# A minibinder interface on a SiaC family protein

A tyrosine in a loop marks one end of the site considered here, on a SiaC family regulatory phosphoprotein domain-containing protein from Flammeovirga. Beside it lie helices bearing hydrophobic and acidic side chains. The binder is a 93-residue helical protein. All structures and outcomes below are computed, and none has been measured experimentally.

Target sequence: MENLSINATSQNKQIPQIFLNADNGKGEITGASFHENAFYLYREVTNWINEYLEENNAFSLTFGVNYFNTPSSKGIFDILTTLKEWTHENKIISIKWYVFENDDDLYEDIETMAEDVELNISIIMSDKKHQIAS

Starting binder: MSIEEAEIKLRRSGFKVFMLLEKIGAGSEEIYDAIDEAENDPEALIELLREILKMLLKREKELGNEKAVRRVRKAIKKLEKYAKIYRKLKAEQ

Computed backbone of the complex, before any changes:
């Protein structure tokens, strides 16, 4: 199966960058997600994941999304629910979420979502000094 | 905080309400469509989320669901925080 690649552009900063790699079973979803039609983007991710895990035993997903709207929220929740269902099929699922700028509100929201879906999410906090130094 | 950042934080209140509605089984296509329609109108979003949270507070109190009541109260507090920030920034434009 092919990789899934969706790129944010200067003309559409409201969609995240999405890259799902069929060669190594790793995906990344990064950037802001405010597009009103974001649900279809995340539906493509869910469809890709289902196809991948039909033939593979593990998938790792990394989120670098700090701001998102309700359609994106629904899409992300559906991705997590899909991944939870695959754990019942003995698939190995690993989820990381990078949170920058000591955003306690987002940290708490991700913890709540992880608890609601009953999946472990590894929340990785970024050092503001590293951000400033670049 | 910029006004654009305040608008983003208000949308995050929509996410909190979405998760809460899903968790307690109080979601509906009507409610989700209303939130989606309000997403780009911050004043409409504030009023809509406020009304949903008031309804949920009454509902979950009547059901005796103390965990959900606490979660609703927390969401109200955060919504009012970012609504106040947004309105202050808007008045300064």
């Amino acid at each position: 199966m092919e990789n899934l690649s969706i790129n944010a552009t200067s003309q559409n900063k409201q969609i995240p960058q999405i890259f799902l790699n069929a060669d190594n079973g790793k995906g990344e979803i990064t950037g802001a997600s405010f597009h009103e039609n974001a649900f279809y983007l995340y539906r493509e991710v869910t469809n890709w994941i289902n196809e991948y895990l039909e033939e593979n035993n593990a998938f790792s997903l990394t989120f670098g999304v700090n701001y998102f709207n309700t359609p994106s929220s629904k899409g992300i929740f559906d991705i997590l629910t899909t991944l939870k269902e695959w754990t019942h099929e003995n698939k190995i699922i690993s989820i990381k979420w990078y949170v920058f700028e000591n955003d306690d509100d987002l940290y708490e929201d991700i913890e709540t979502m992880a608890e609601d879906v009953e999946l472990n999410i590894s929340i990785i906090m970024s050092d503001k000094k590293h951000q400033i130094a670049s | 905080m910029s006004i654009e950042e305040a608008e983003i934080k208000l949308r995050r209140s929509g996410f909190k309400v979405f998760m809460l509605l899903e968790k307690i089984g109080a979601g509906s296509e009507e409610i989700y469509d209303a939130i989606d329609e309000a997403e780009n109108d911050p004043e409409a979003l504030i009023e809509l989320l406020r009304e949903i949270l008031k309804m949920l507070l009454k509902r979950e109190k009547e059901l005796g669901n103390e965990k959900a009541v606490r979660r609703v109260r927390k969401a109200i507090k955060k919504l009012e925080k970012y609504a106040k920030i947004y309105r202050k920034l808007k008045a300064e434009q």

Each step makes substitutions in the current lead, the best binder so far, and is judged against it.

## The acidic patch and the middle of helix 1

The first step combines R12D, R71V and Y82Q. Binder R12 forms salt bridges with target D103 and D105, hydrogen-bonds to the N66 backbone and rests on L106. Binder R71 pairs with target D116, while Y82 grazes D105. Predicted binding is far weaker, and no reliable pose emerges. Placing aspartate among acids while removing both arginines is probably costly, though the effects cannot be separated.

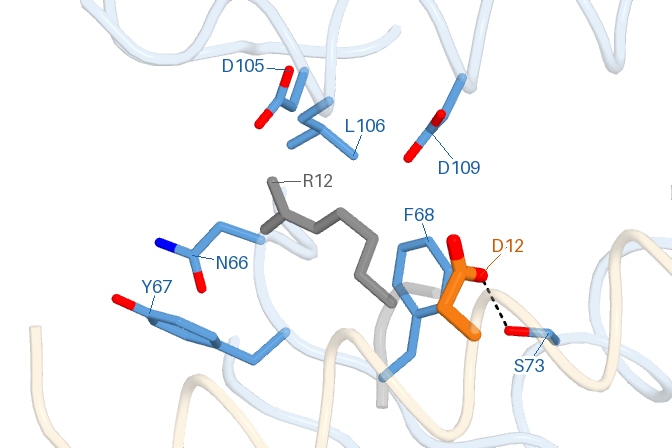
R12D near target N66, D103's neighbour D105, L106 and D109, with the old side chain gray, the new one orange and target residues blue. Each close-up shows one of several predicted models, with close polar atoms joined by dashes; the discussion ignores those that don't recur across predictions.

F15D replaces a binder ring that lies against target F68, S73, D109 and M113. The calculation strongly disfavors it and finds no dependable arrangement of the complex. A carboxylate here would likely lose the hydrophobic packing and be repelled by D109.

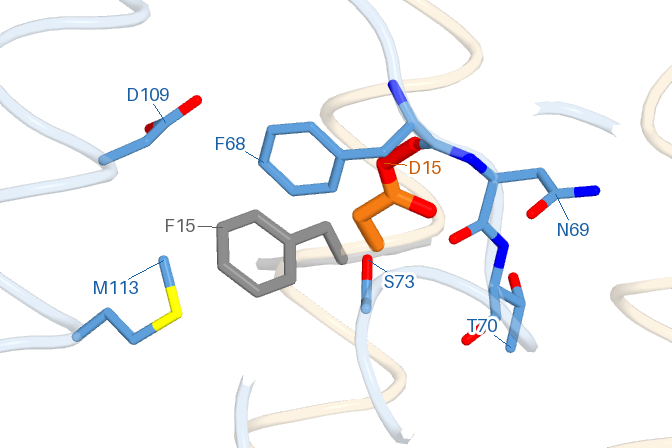
F15D with target F68, S73, D109 and M113.

R12Y, F15M and R71M next alter the arginine at the acidic patch, the central ring and the partner of target D116. The modelled interaction gets much weaker, again without a credible pose. These side chains remain bulky, so size alone apparently cannot replace the original charges and shapes.

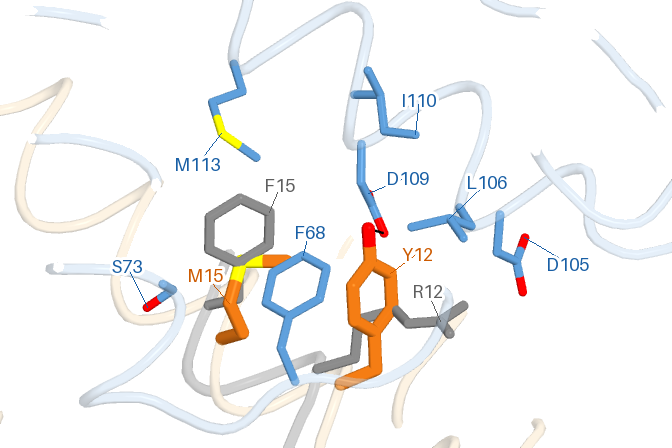
R12Y and F15M with target F68, D105, L106, D109 and M113.

## The ends of helix 1

I8T puts a small polar residue where the binder's isoleucine meets the loop tyrosine, target Y67. The variant is expected to be a stronger binder and becomes the current lead. Threonine keeps the Y67 contact, and binder K23 now reaches target D116. Its hydroxyl may suit a partly exposed edge, but the contacts offer no clear explanation.

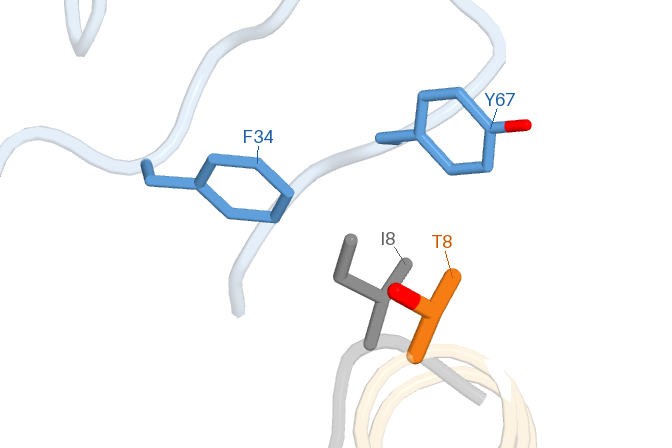
I8T beside target F34 and Y67.

The following step makes M19N, K23R and K67H. Binder M19 lies on target D109 and M113, K23 touches D116, and K67 only brushes E115. Predicted binding weakens sharply, leaving the pose uncertain. Trading methionine's flexible nonpolar chain for a short amide is a plausible cause, although it is not tested alone.

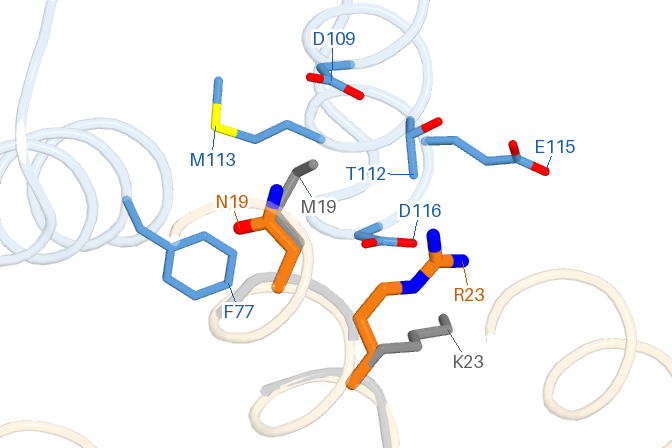
M19N and K23R, overlaid on the earlier design's pose, near target D109, M113 and D116.

K9Y and K23D change the binder lysines that pair with target D103 and touch D116, respectively. The pair is heavily disfavored by the calculation, which cannot place the binder with confidence. Tyrosine cannot form the salt bridge, and aspartate would bring like charges together near D116.

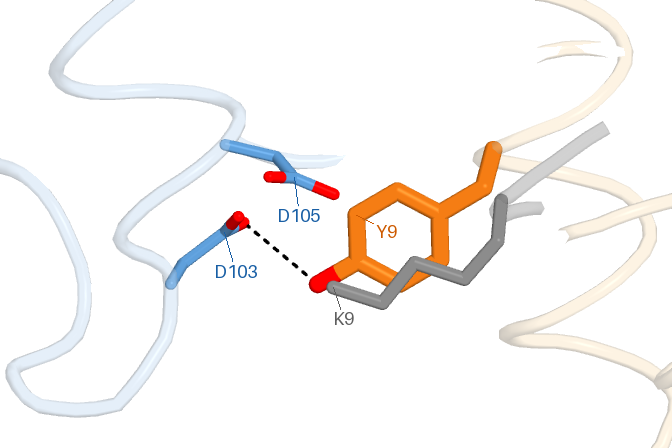
K9Y near target D103 and D105.

## Helix 2 and the flanking charges

E29D shortens a binder residue with no lasting target contact, and D36S removes a charge resting on target P71. The modelled interaction gets stronger, and both substitutions are carried forward. Binder D29 gains a salt bridge with target K74, while S36 still meets P71. The new ion pair may help, as may removing an acid near the target's own E36.

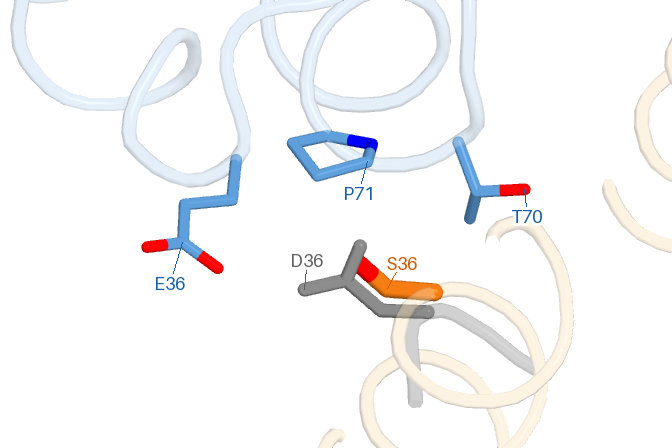
Binder D36S with target E36, T70 and P71.

E22S and Y32V shrink side chains that lie against target F77 and K74, respectively. Predicted binding is weaker. S22 hardly reaches F77, and although V32 touches target T70 and K74, binder E39 no longer packs against T70. A new salt bridge from binder K23 to target D116 apparently fails to offset the thinner packing.

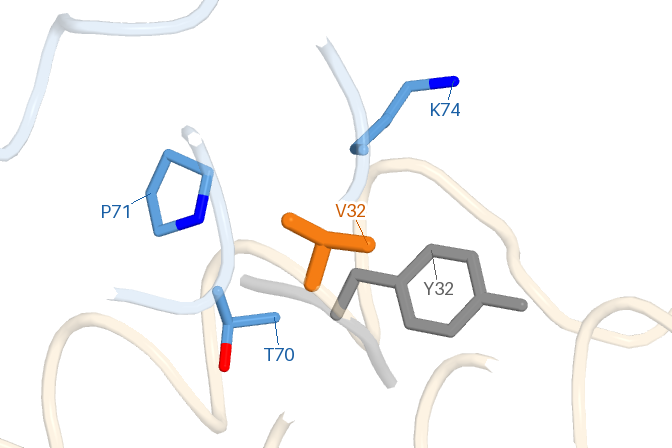
Y32V with target T70, P71 and K74.

R71S changes only the helix 4 arginine that pairs with target D116. This design is expected to be a much weaker binder. Serine makes no stable contact, and the links from binder K16, E22 and D29 to target D105, F77 and K74 also disappear, despite gains by binder K78 and Y82. The long, charged arginine seems to steady the wider interface.

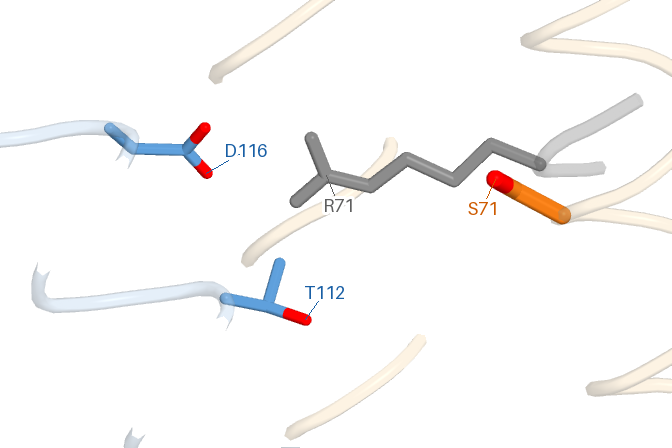
R71S near target T112 and D116.

## The central face and the adjoining loop

R12S, M19H and S36V arrive together. Beforehand, binder R12 engages target N66, D103 and L106, M19 covers D109, T112 and M113, and S36 meets P71. The modelled interaction becomes far weaker. The binder shifts: S12 merely skims target F68, H19 moves to F77 and D116, and V36 touches T70 and P71. Binder F15 loses F68, D109 and M113, suggesting that the new contacts come at the expense of the core.

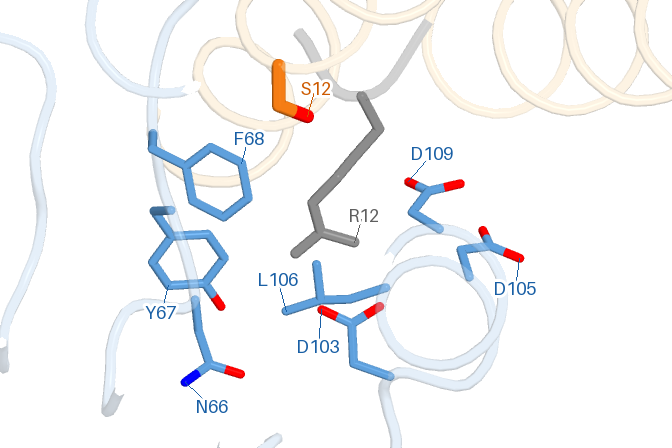
R12S with target N66, F68, D103, D105 and L106.

E39K reverses the charge of a binder glutamate that lies against target N69 and T70 and hydrogen-bonds to T70, including its backbone. The calculation disfavors this by a wide margin and yields no trustworthy pose. T70 begins a helix, where free backbone NH groups typically welcome a carboxylate; lysine cannot accept those hydrogen bonds.

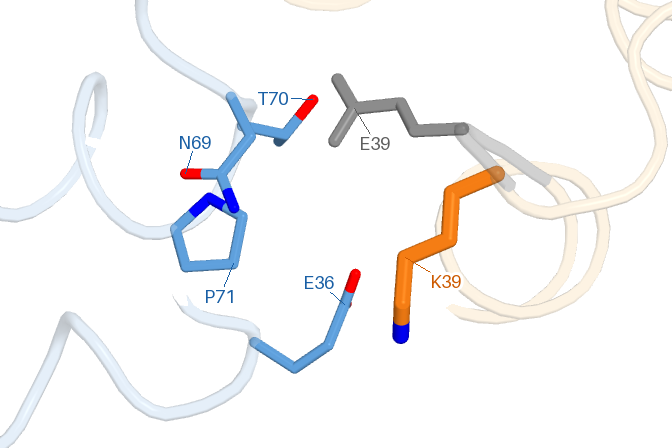
E39K with target N69, T70 and P71.

F18W and M19F enlarge neighbouring binder residues, the first lying on target S73, K74 and F77, the second on D109, T112 and M113. Predicted binding is much weaker. W18 retains only K74, and F19 turns to F77 and D116. Despite new salt bridges from helix 4, the bigger rings appear to fit poorly on this surface.

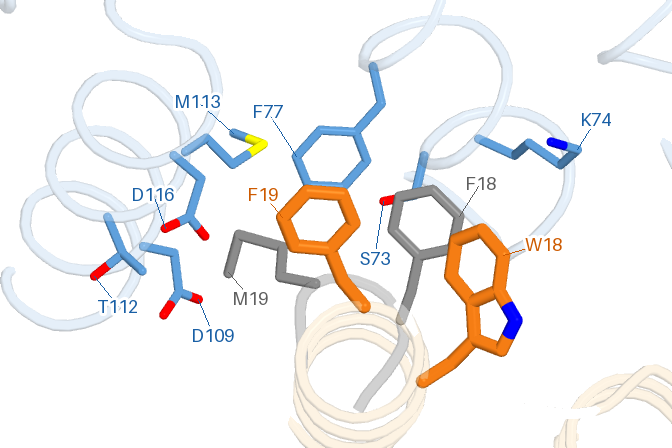
F18W and M19F with target S73, K74, F77, M113 and D116.

F18L reduces the ring on target S73, K74 and F77, while Y82F alters a binder residue with no persistent contact. Predicted binding is essentially unchanged, and the current lead stays. Leucine keeps S73 and K74 but misses F77, and F82 remains unengaged. Binder D29 loses its salt bridge as K78 gains one with target E108. Position 18 thus seems to tolerate a smaller hydrophobic residue.

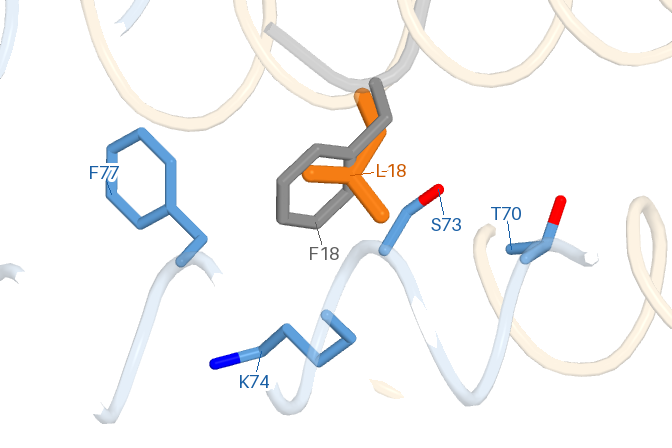
F18L with target S73, K74 and F77.

## The tyrosine loop and the rim

T8Y, R11I and R12Q remodel the start of helix 1. Binder T8 touches target Y67, R11 grazes F68 and N69, and R12 engages N66, D103 and L106. The calculation favors the combination, which becomes the current lead. Y8 spreads across target F34, N66, Y67 and F68 and takes over hydrogen bonding to the N66 backbone. I11 sits against F34 and N69, while Q12 hydrogen-bonds to D105 and D109 and keeps L106. Broader coverage of the aromatic loop plausibly helps, though no single substitution can be credited. Position 12 evidently need not be charged in this setting.

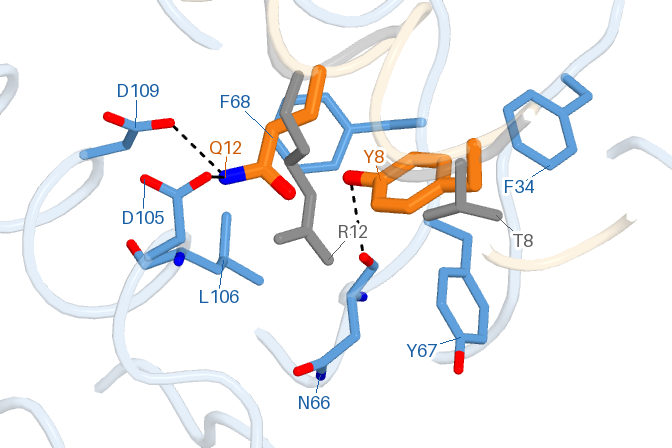
T8Y and R12Q with target F34, N66, Y67, F68, D105 and D109.

R71H and Y82L replace the binder's partner for target D116 and a tyrosine that skims D105. The modelled interaction gets weaker. Neither new residue holds a contact, and binder Y8 and Q12 lose their hydrogen bonds to target N66 and D105. Although binder K23 now pairs with D116, histidine probably lacks the reach and charge to stand in for arginine.

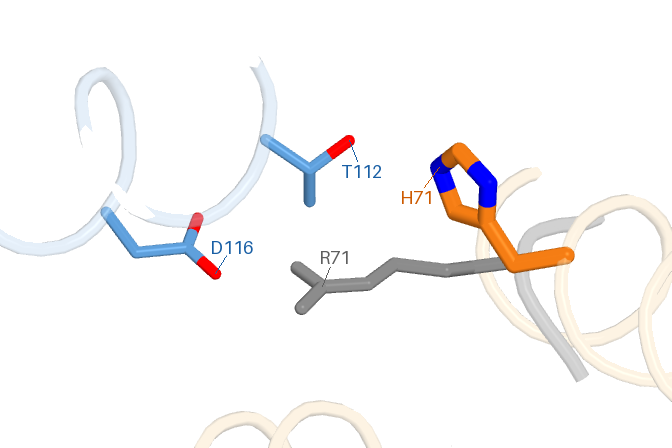
R71H near target T112 and D116.

K23Y, S36E and E39M change a binder lysine grazing target D116, the serine on P71 and the glutamate bonded to T70. The result is expected to be a weaker binder. Y23 stays marginal, while binder E36 touches target E36, N69 and P71 and hydrogen-bonds to N69. M39 keeps only N69. The lost T70 hydrogen bonds and the meeting of like charges are both likely penalties.

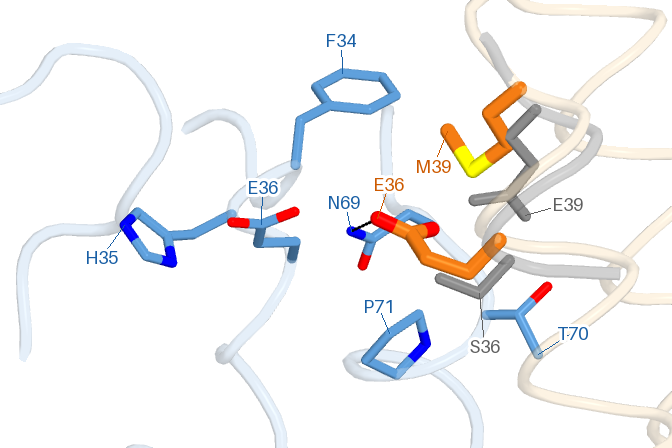
Binder S36E and E39M with target E36, N69, T70 and P71.

## What the target asks of a binder

The best design overall is the one produced by T8Y, R11I and R12Q, which also carries E29D and D36S. It has a confidently modelled interface and is predicted to bind far more strongly than the starting binder.

Final binder: MSIEEAEYKLIQSGFKVFMLLEKIGAGSDEIYDAISEAENDPEALIELLREILKMLLKREKELGNEKAVRRVRKAIKKLEKYAKIYRKLKAEQ

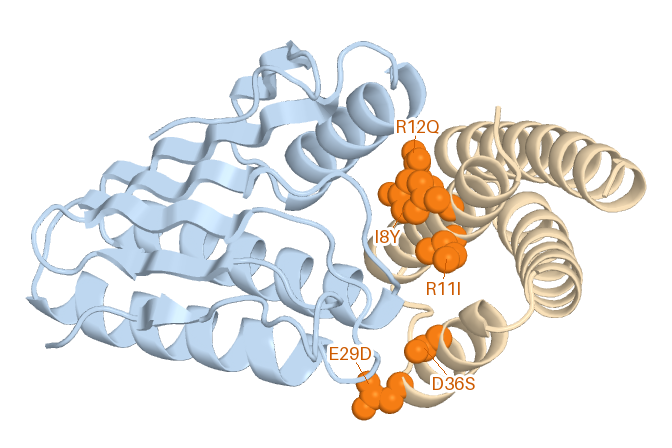
The final complex, with the target pale blue, the binder pale orange and side chains that differ from the start as orange spheres.

The predictions favor a hydrophobic centre on helix 1: phenylalanine at 15 against target F68 and M113, flexible methionine at 19, and phenylalanine or leucine at 18. At the aromatic loop, they favor tyrosine at 8 and isoleucine at 11, together with glutamine at 12 donating hydrogen bonds to the nearby acids.

Around this centre, the favored designs complement the target's polar groups. Binder K9, K16, K74 and K78 face acidic residues, and R71 reaches target D116. On helix 2, E39 hydrogen-bonds to target T70, D29 and Y32 meet target K74, and a small neutral serine at 36 lies on P71.

The clearest things to avoid, each disfavored on its own, are an acid at 15, lysine at 39 and serine in place of R71. Combined substitutions also argue, less certainly, against acids at 12, 23 or 36, larger rings at 18 and 19, polar residues at 19, and trimming positions 22 and 32.